The target is a bacterial DUF559 domain-containing protein.

Target sequence: MRRLIPYRRDLKERAQELRKNMTLAELTLWDKIRRKATGAEFHRQVPLLDYIVDFYCHEIGLAIELDGSIHENQIIEDGLRQGRLEEKGVHFLRFTNEEVFKDIDAVIIAIEDRIEECL

Starting nanobody sequence: EVQLVESGGGLVQPGGSLTLSCAASGFTGRTYAYAWYRQAPGKKRELVAGIEISGSTDYDDSVKGRFTISRDNAKNSVYLQMNSLRAEDTAVYYCARLDASADGNDYSVWGQGTLVTVSS

Co-folded model of the target and the binder:
Amino acid sequence: MRRLIPYRRDLKERAQELRKNMTLAELTLWDKIRRKATGAEFHRQVPLLDYIVDFYCHEIGLAIELDGSIHENQIIEDGLRQGRLEEKGVHFLRFTNEEVFKDIDAVIIAIEDRIEECL
Amino acid sequence: EVQLVESGGGLVQPGGSLTLSCAASGFTGRTYAYAWYRQAPGKKRELVAGIEISGSTDYDDSVKGRFTISRDNAKNSVYLQMNSLRAEDTAVYYCARLDASADGNDYSVWGQGTLVTVSS
């Protein structure tokens, strides 16, 4: 079961560039979730509407995002972005870079639990 | 086939310094990020320091200001300078290579590890 969400076409090139410049935390998480390691197929730097999400599973509508730091403007803009995507059926799971670096196993367990909830 | 070989571990007193080296062999036609991880007995393997393809570095809070990661792309080598060592830094240290390319499909490559013992 897959829901297609339209996206702004110029984001395709931006997503390709982001895949070349992934942060260490993104690379660390990707190494653990790629190739259906969690049971769900995730893709990197996925355009949805006017936004690019860090990781996304189309089949269950689950987005995973890594936050390196939080700024006041980023919090507000992230809330609007998340709300617009949630209206399209996207579910969000967020981790800090510190969580990825200090306890990747706990991050993976949380992802697996969320996948089970979305099935 | 790619291999990572760590060296430079050993026994050191608290407050001392060590330099770890990681030499990558094999084909290197893709772009990679490198990281040092450590695992103490009975503990989870954790990230210590990483260096991205851009040259940007990141560190676990416990080592910031004491450890420095660097790379030499011409030699396919990564280094970890460890200063002001503490007993809690005792661990097996692993070098890892992460595929940072746009096609990012290579799994990570890990070295065999080098033991660092900080004895008080």

All structures and binding effects described here are computed, not measured.

What does E52D do in the nanobody's CDR2 loop?

Result: Predicted binding is greatly reduced. In the starting design, our first parent, binder Glu52 rests against target Thr23 and hydrogen-bonds to the backbone of target Leu24. Aspartate keeps the charge but is one carbon shorter, so it may not reach that backbone. The candidate has no reliable pose to confirm this.

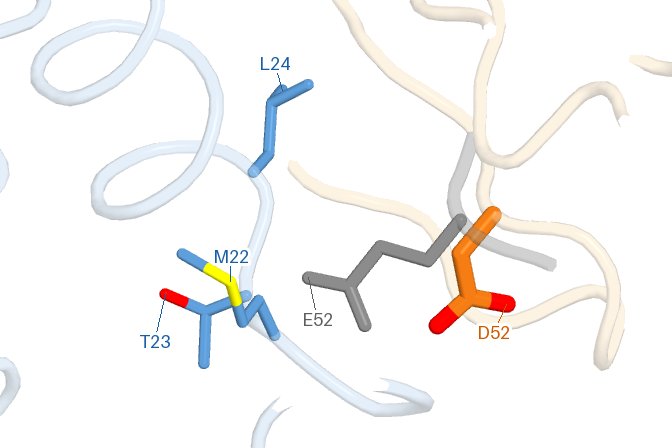
E52D overlaid on the parent's pose, with the old side chain gray, the new one orange, and target Met22, Thr23 and Leu24 blue. These views use one predicted model apiece and draw its polar contacts as dashes; a bond that most other predictions lack is treated as absent in the text.

How does S108F fare in CDR3?

Result: It is predicted to be strongly deleterious. Binder Ser108 hydrogen-bonds to target Asp31 through both its backbone and its side chain. Phenylalanine adds bulk and has no hydroxyl to offer the carboxylate, a possible reason why no convincing complex emerges.

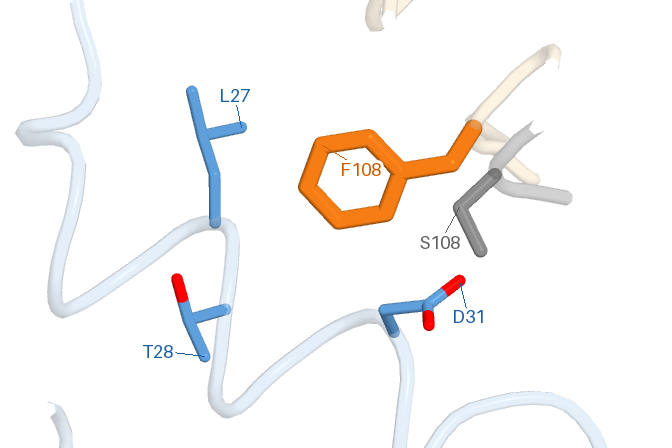
S108F beside target Leu27, Thr28 and Asp31.

What about Y107I, one position earlier?

Result: This candidate is a much poorer predicted binder. Binder Tyr107 lies against target Arg34 and Arg35, and aromatic rings pair well with arginine's flat, charged end. Branched isoleucine probably cannot supply that surface, though its placement is uncertain.

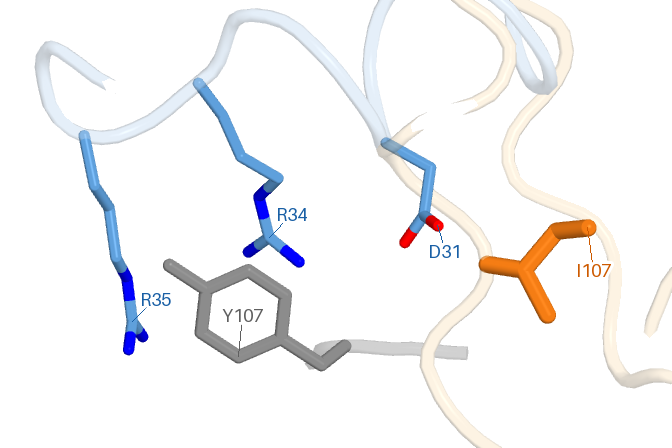
Y107I overlaid on the parent's pose, near target Asp31, Arg34 and Arg35.

What happens when E52D/D58Y/G104D changes CDR2 and CDR3 together?

Result: Predicted binding is improved, and this candidate becomes the parent. The nanobody settles into a different pose. Its Asp52 touches target Leu24, and its Tyr58 puts a ring against target Phe101, plausibly a better partner than a charged aspartate. Binder Asp104 keeps glycine's backbone hydrogen bond to target Arg34, loses the one to Trp30 and leans on Arg35.

Elsewhere, binder Lys44 switches its salt bridge from target Asp103 to Asp105, binder Asp61 pairs with target Lys102, and binder Ala100 gains a backbone hydrogen bond to target Arg44. This candidate alone cannot tell us which mutation helps.

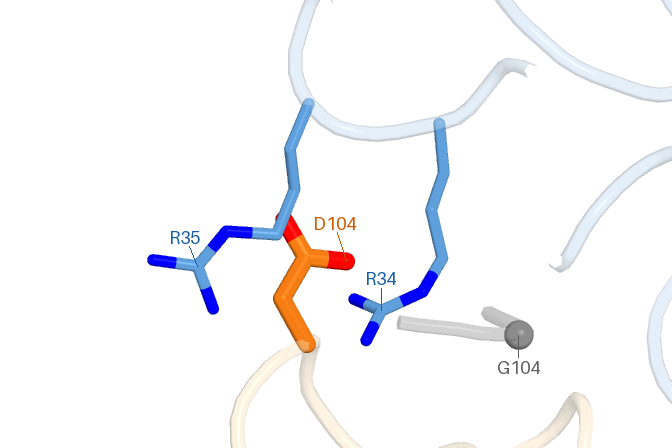
G104D near target Arg34 and Arg35, with the previous binder overlaid on the new pose.

How does this parent respond to G50E/Y58F/Y107K?

Result: The predicted loss is large, with no trustworthy pose. In the parent, binder Tyr107 contacts target Leu27, Trp30, Asp31 and Arg34 and hydrogen-bonds to the Leu27 backbone. Lysine would bring positive charge toward the arginine. The other mutations remove a hydroxyl at binder position 58 and add an acid where binder Gly50 grazes target Leu24. Any of these could contribute.

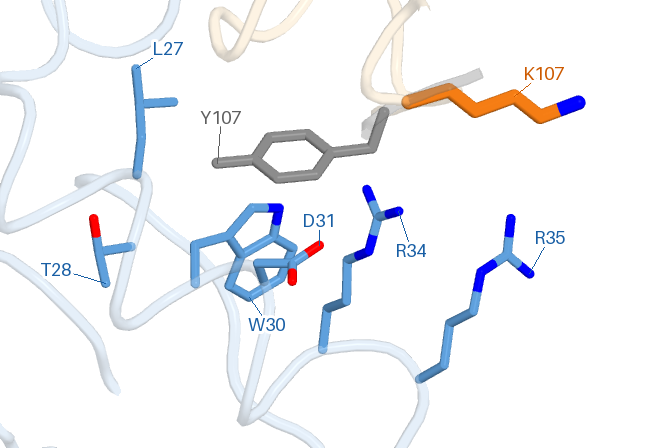
Y107K among target Leu27, Trp30, Asp31, Arg34 and Arg35.

What is the effect of D52M?

Result: Predicted binding is far weaker. Binder Asp52 touches target Leu24, which might seem a natural partner for methionine, yet the candidate cannot be placed reliably. The extra length or the missing charge may be responsible.

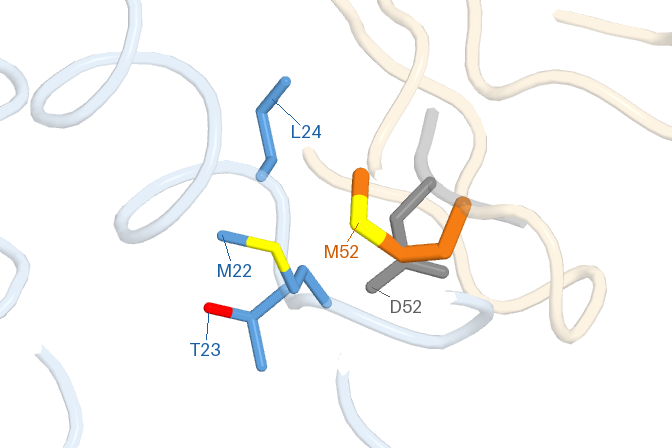
D52M next to target Met22, Thr23 and Leu24.

Where does D52N/D104G/Y107I lead?

Result: The combination is predicted to be highly deleterious. It removes binder acids beside target Leu24 and Arg35, along with the tyrosine spanning target Leu27 to Arg34. No dependable pose remains. Y107I is a reasonable suspect given its earlier showing alone, but the effects are not separated here.

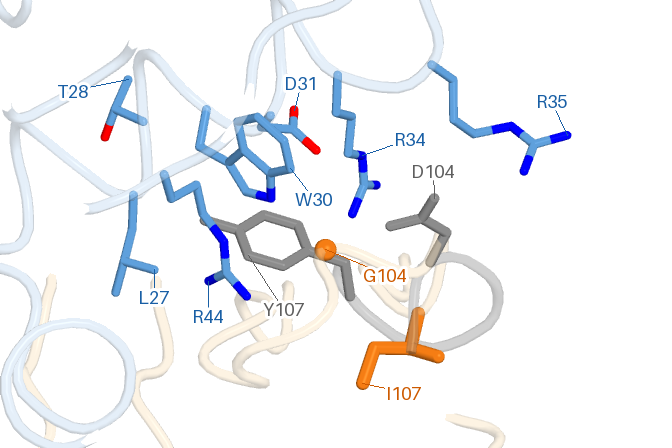
Y107I and D104G with target Leu27, Trp30, Asp31, Arg34, Arg35 and Arg44.

What does A100W do in CDR3?

Result: Predicted binding is sharply reduced. Binder Ala100 holds target Arg44 through a backbone hydrogen bond, which needs no large side chain. Tryptophan's double ring may be too big for the space, although the pose is too uncertain to show a clash.

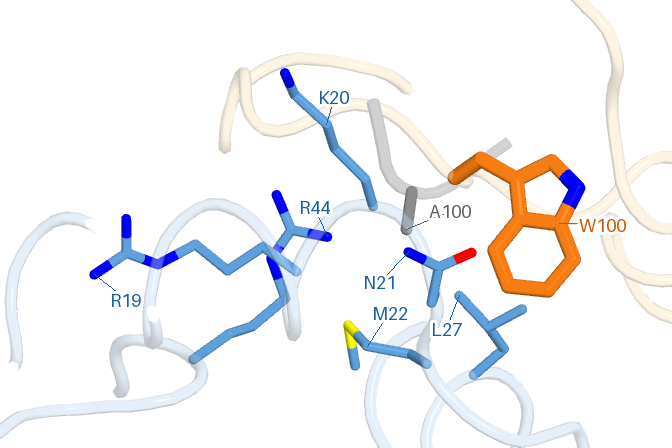
A100W near target Arg19, Lys20, Asn21, Met22, Leu27 and Arg44.

And A100I at the same position?

Result: It is predicted to be about neutral, so the parent stays. Binder Ile100 nestles against target Met22, Leu27 and Arg44, but the backbone hydrogen bond to that arginine is gone. The added nonpolar contact may roughly repay the lost bond.

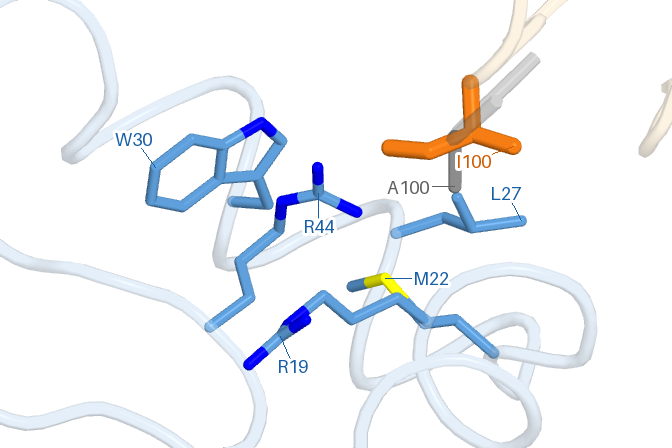
A100I among target Arg19, Met22, Leu27, Trp30 and Arg44.

How does D52L compare with the parent?

Result: It is a far poorer predicted binder, without a clear bound arrangement. Leucine branches like aspartate but is nonpolar. Together with methionine, it suggests that being next to target Leu24 does not make binder position 52 a hydrophobic site.

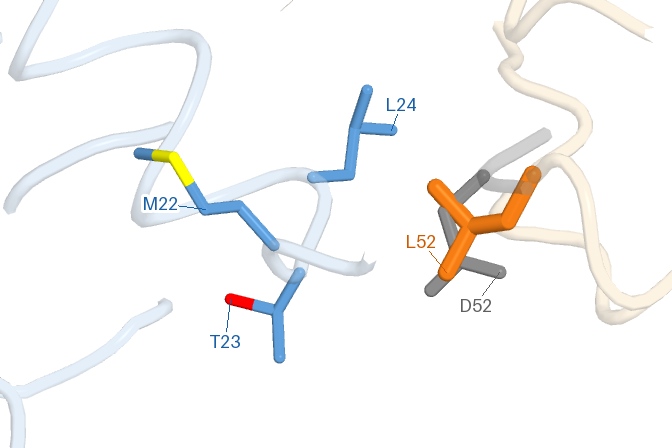
D52L beside target Met22, Thr23 and Leu24.

What comes of I51V/D52T/Y58R, all in CDR2?

Result: A large predicted loss follows. In the parent, binder Ile51 only brushes target Leu24, binder Asp52 sits against it, and binder Tyr58 meets target Phe101. Arginine might be repelled by nearby target Lys102, and threonine removes an acid, but with no settled pose the cause stays open.

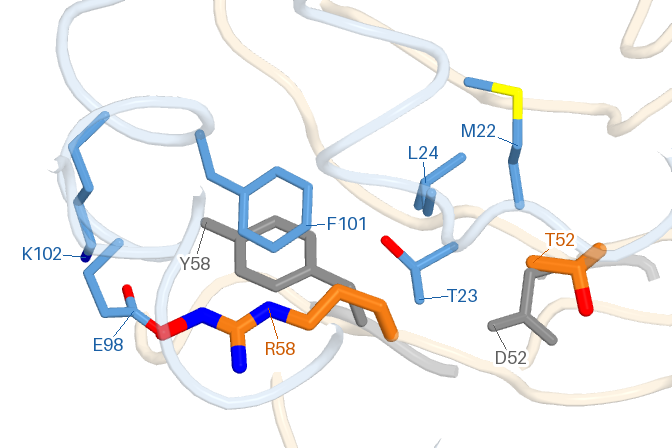
Y58R and D52T with target Thr23, Leu24, Glu98, Phe101 and Lys102.

What does Y58L do on its own?

Result: Predicted binding is much weaker, and the binding geometry is unresolved. Leucine is hydrophobic but shorter than tyrosine and not flat, so the contact with target Phe101 seems to need more than a greasy side chain.

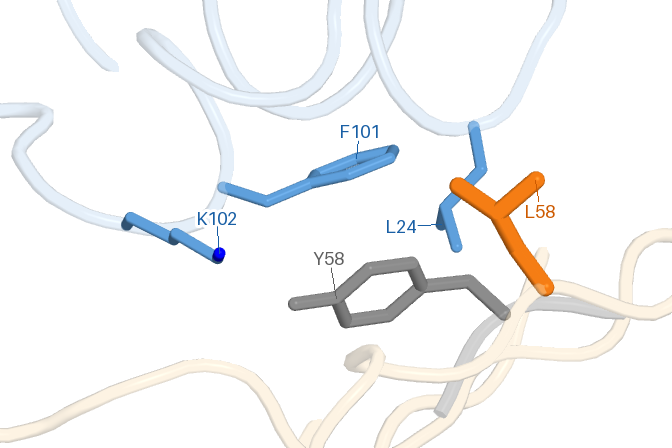
Y58L near target Leu24, Phe101 and Lys102.

How is G50L received in CDR2?

Result: This mutation is predicted to be severely deleterious. Binder Gly50 makes only glancing contact with target Leu24. Leucine might in principle fill a gap there, but the lack of a credible pose suggests there is little room for it.

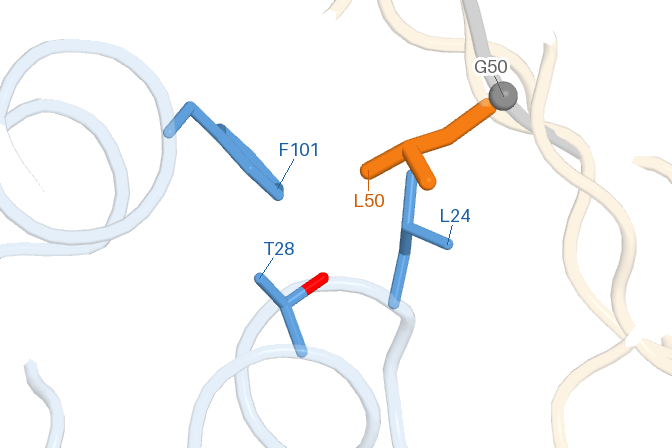
G50L overlaid on the parent's pose, by target Leu24, Thr28 and Phe101.

What about I51V/L98N/Y107F?

Result: Predicted binding is heavily reduced, leaving no firm pose. Asparagine puts a polar group where binder Leu98, in CDR3, meets target Leu27. Phenylalanine lacks the hydroxyl with which binder Tyr107 reaches that same residue's backbone. Either could matter, as could trimming binder Ile51.

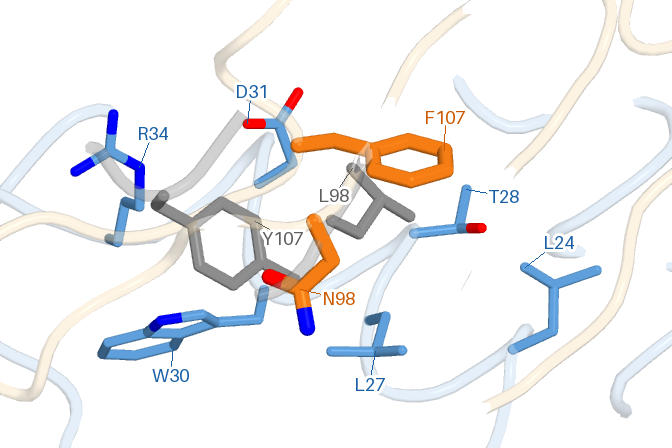
Y107F and L98N overlaid on the parent's pose, near target Leu24, Leu27, Trp30, Asp31 and Arg34.

What happens with Y107D?

Result: It is probably a poorer predicted binder and is not kept. Binder Asp107 forms salt bridges with target Arg34 and Arg35, but gives up tyrosine's broad contact and hydrogen bond. Binder Asp106 gains a backbone bond to target Arg34, while binder Asp104 and Asn105 lose contacts with the arginine pair. Matching the charge appears not to cover these costs.

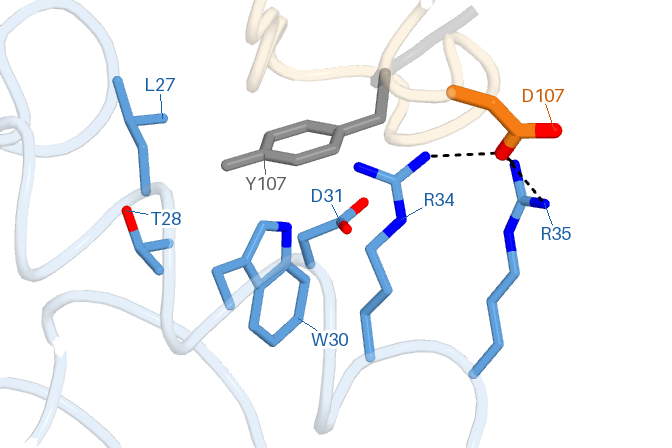
Y107D among target Leu27, Trp30, Asp31, Arg34 and Arg35.

What does D104G do by itself?

Result: It is predicted to be beneficial and is carried forward. Binder Gly104 hydrogen-bonds through its backbone to target Trp30 as well as Arg34, perhaps because glycine lets the loop bend more freely. Several contacts are lost, including the aspartate's with target Arg35 and binder Ala100's bond to target Arg44.

The new parent is simply the start plus E52D/D58Y. Since E52D alone is a large predicted loss, D58Y makes the difference when binder Asp52 is present.

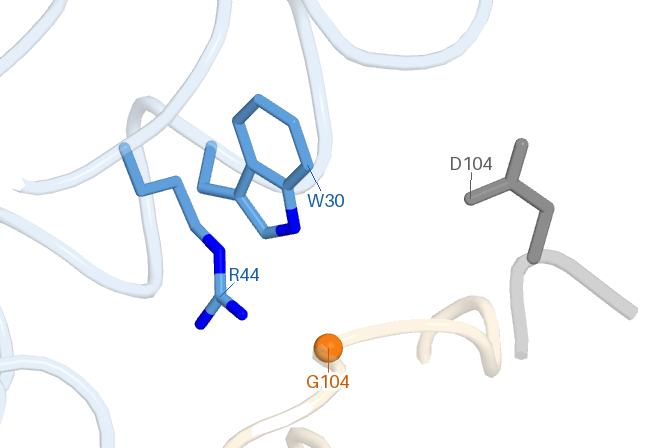
D104G near target Trp30 and Arg44, with the previous binder overlaid on the new pose.

How does G50R/L98F/Y107L fare on this parent?

Result: Predicted binding is far weaker, and no reliable complex is found. The candidate adds bulk near target Leu24 and Leu27 and removes binder Tyr107's ring, which now rests on target Arg34 and Arg35. Crowding and lost aromatic contact are both plausible causes.

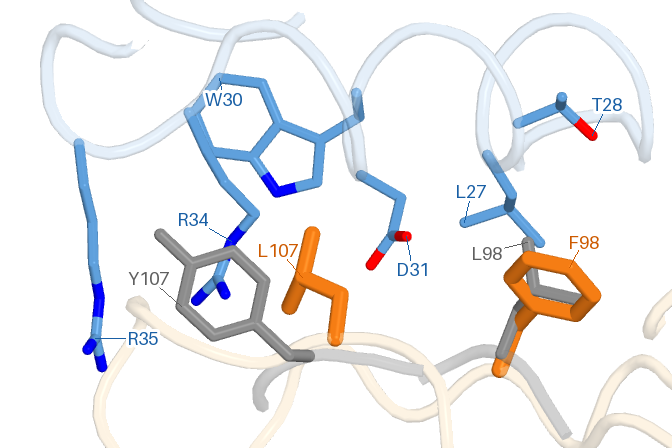
Y107L and L98F overlaid on the parent's pose, with target Leu27, Trp30, Asp31, Arg34 and Arg35.

What is the effect of S108Y?

Result: It brings a predicted gain, making this candidate the parent. Binder Tyr108 lies against target Asp31, giving up serine's hydrogen bonds. In CDR1, binder Arg30 and Tyr32 gain contact with target Lys20, and the arginine also hydrogen-bonds to its backbone, so part of the benefit may be indirect. The contrast with S108F could reflect tyrosine's hydroxyl or the different parent.

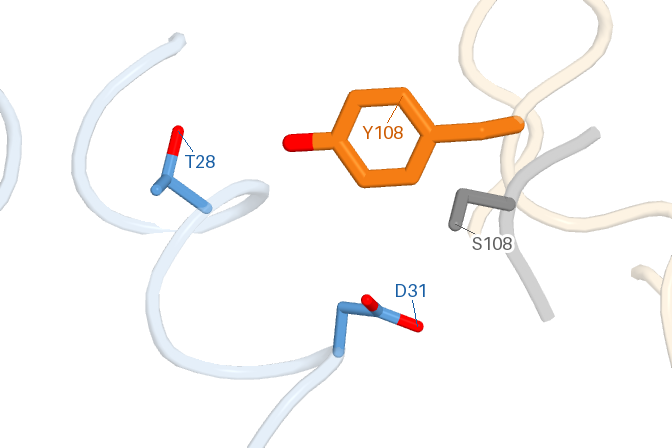
S108Y beside target Thr28 and Asp31.

What does L98F do alone?

Result: Predicted binding is reduced, so leucine stays. Binder Phe98 reaches target Leu24 in addition to Leu27, and binder Ala100 regains its bond to target Arg44, but the CDR1 contacts with target Lys20 disappear. The larger ring may nudge the nanobody away from that edge of the site.

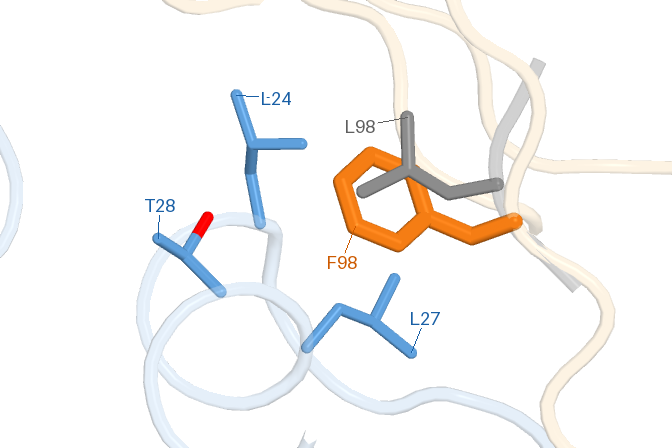
L98F near target Leu24, Leu27 and Thr28.

The best candidate overall carries E52D/D58Y/S108Y. It is a far better predicted binder than the start, and its interface is modelled with moderate confidence.

Its sequence: EVQLVESGGGLVQPGGSLTLSCAASGFTGRTYAYAWYRQAPGKKRELVAGIDISGSTYYDDSVKGRFTISRDNAKNSVYLQMNSLRAEDTAVYYCARLDASADGNDYYVWGQGTLVTVSS

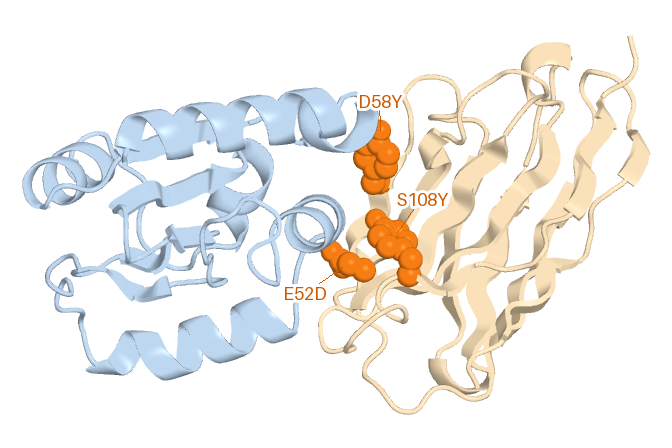
The whole final complex, with the target pale blue, the binder pale orange and the E52D/D58Y/S108Y side chains as orange spheres.

For this target, the predictions favor tyrosines at three binder positions. Tyr58 covers target Leu24 and Phe101. Tyr107 spans target Leu27, Trp30, Asp31 and Arg34 and hydrogen-bonds to the Leu27 backbone. Tyr108 rests on target Asp31. Around them, binder Leu47 meets target Leu24 and Phe101, binder Leu98 meets target Leu27, binder Arg30 and Tyr32 hold target Lys20, and binder Asp60 forms a salt bridge with target Lys102.

Elsewhere on the binder, the predictions favor restraint: glycine at 50 and 104, alanine or isoleucine at 100, and leucine over phenylalanine at 98. At 52, aspartate works alongside Tyr58, though nothing shows that it beats the original glutamate. The changes to avoid are hydrophobic replacements at 52, bulk at 50, tryptophan at 100, and loss of the tyrosine at 58 or 107, probably even when the replacement at 107 offers salt bridges to the target's arginines.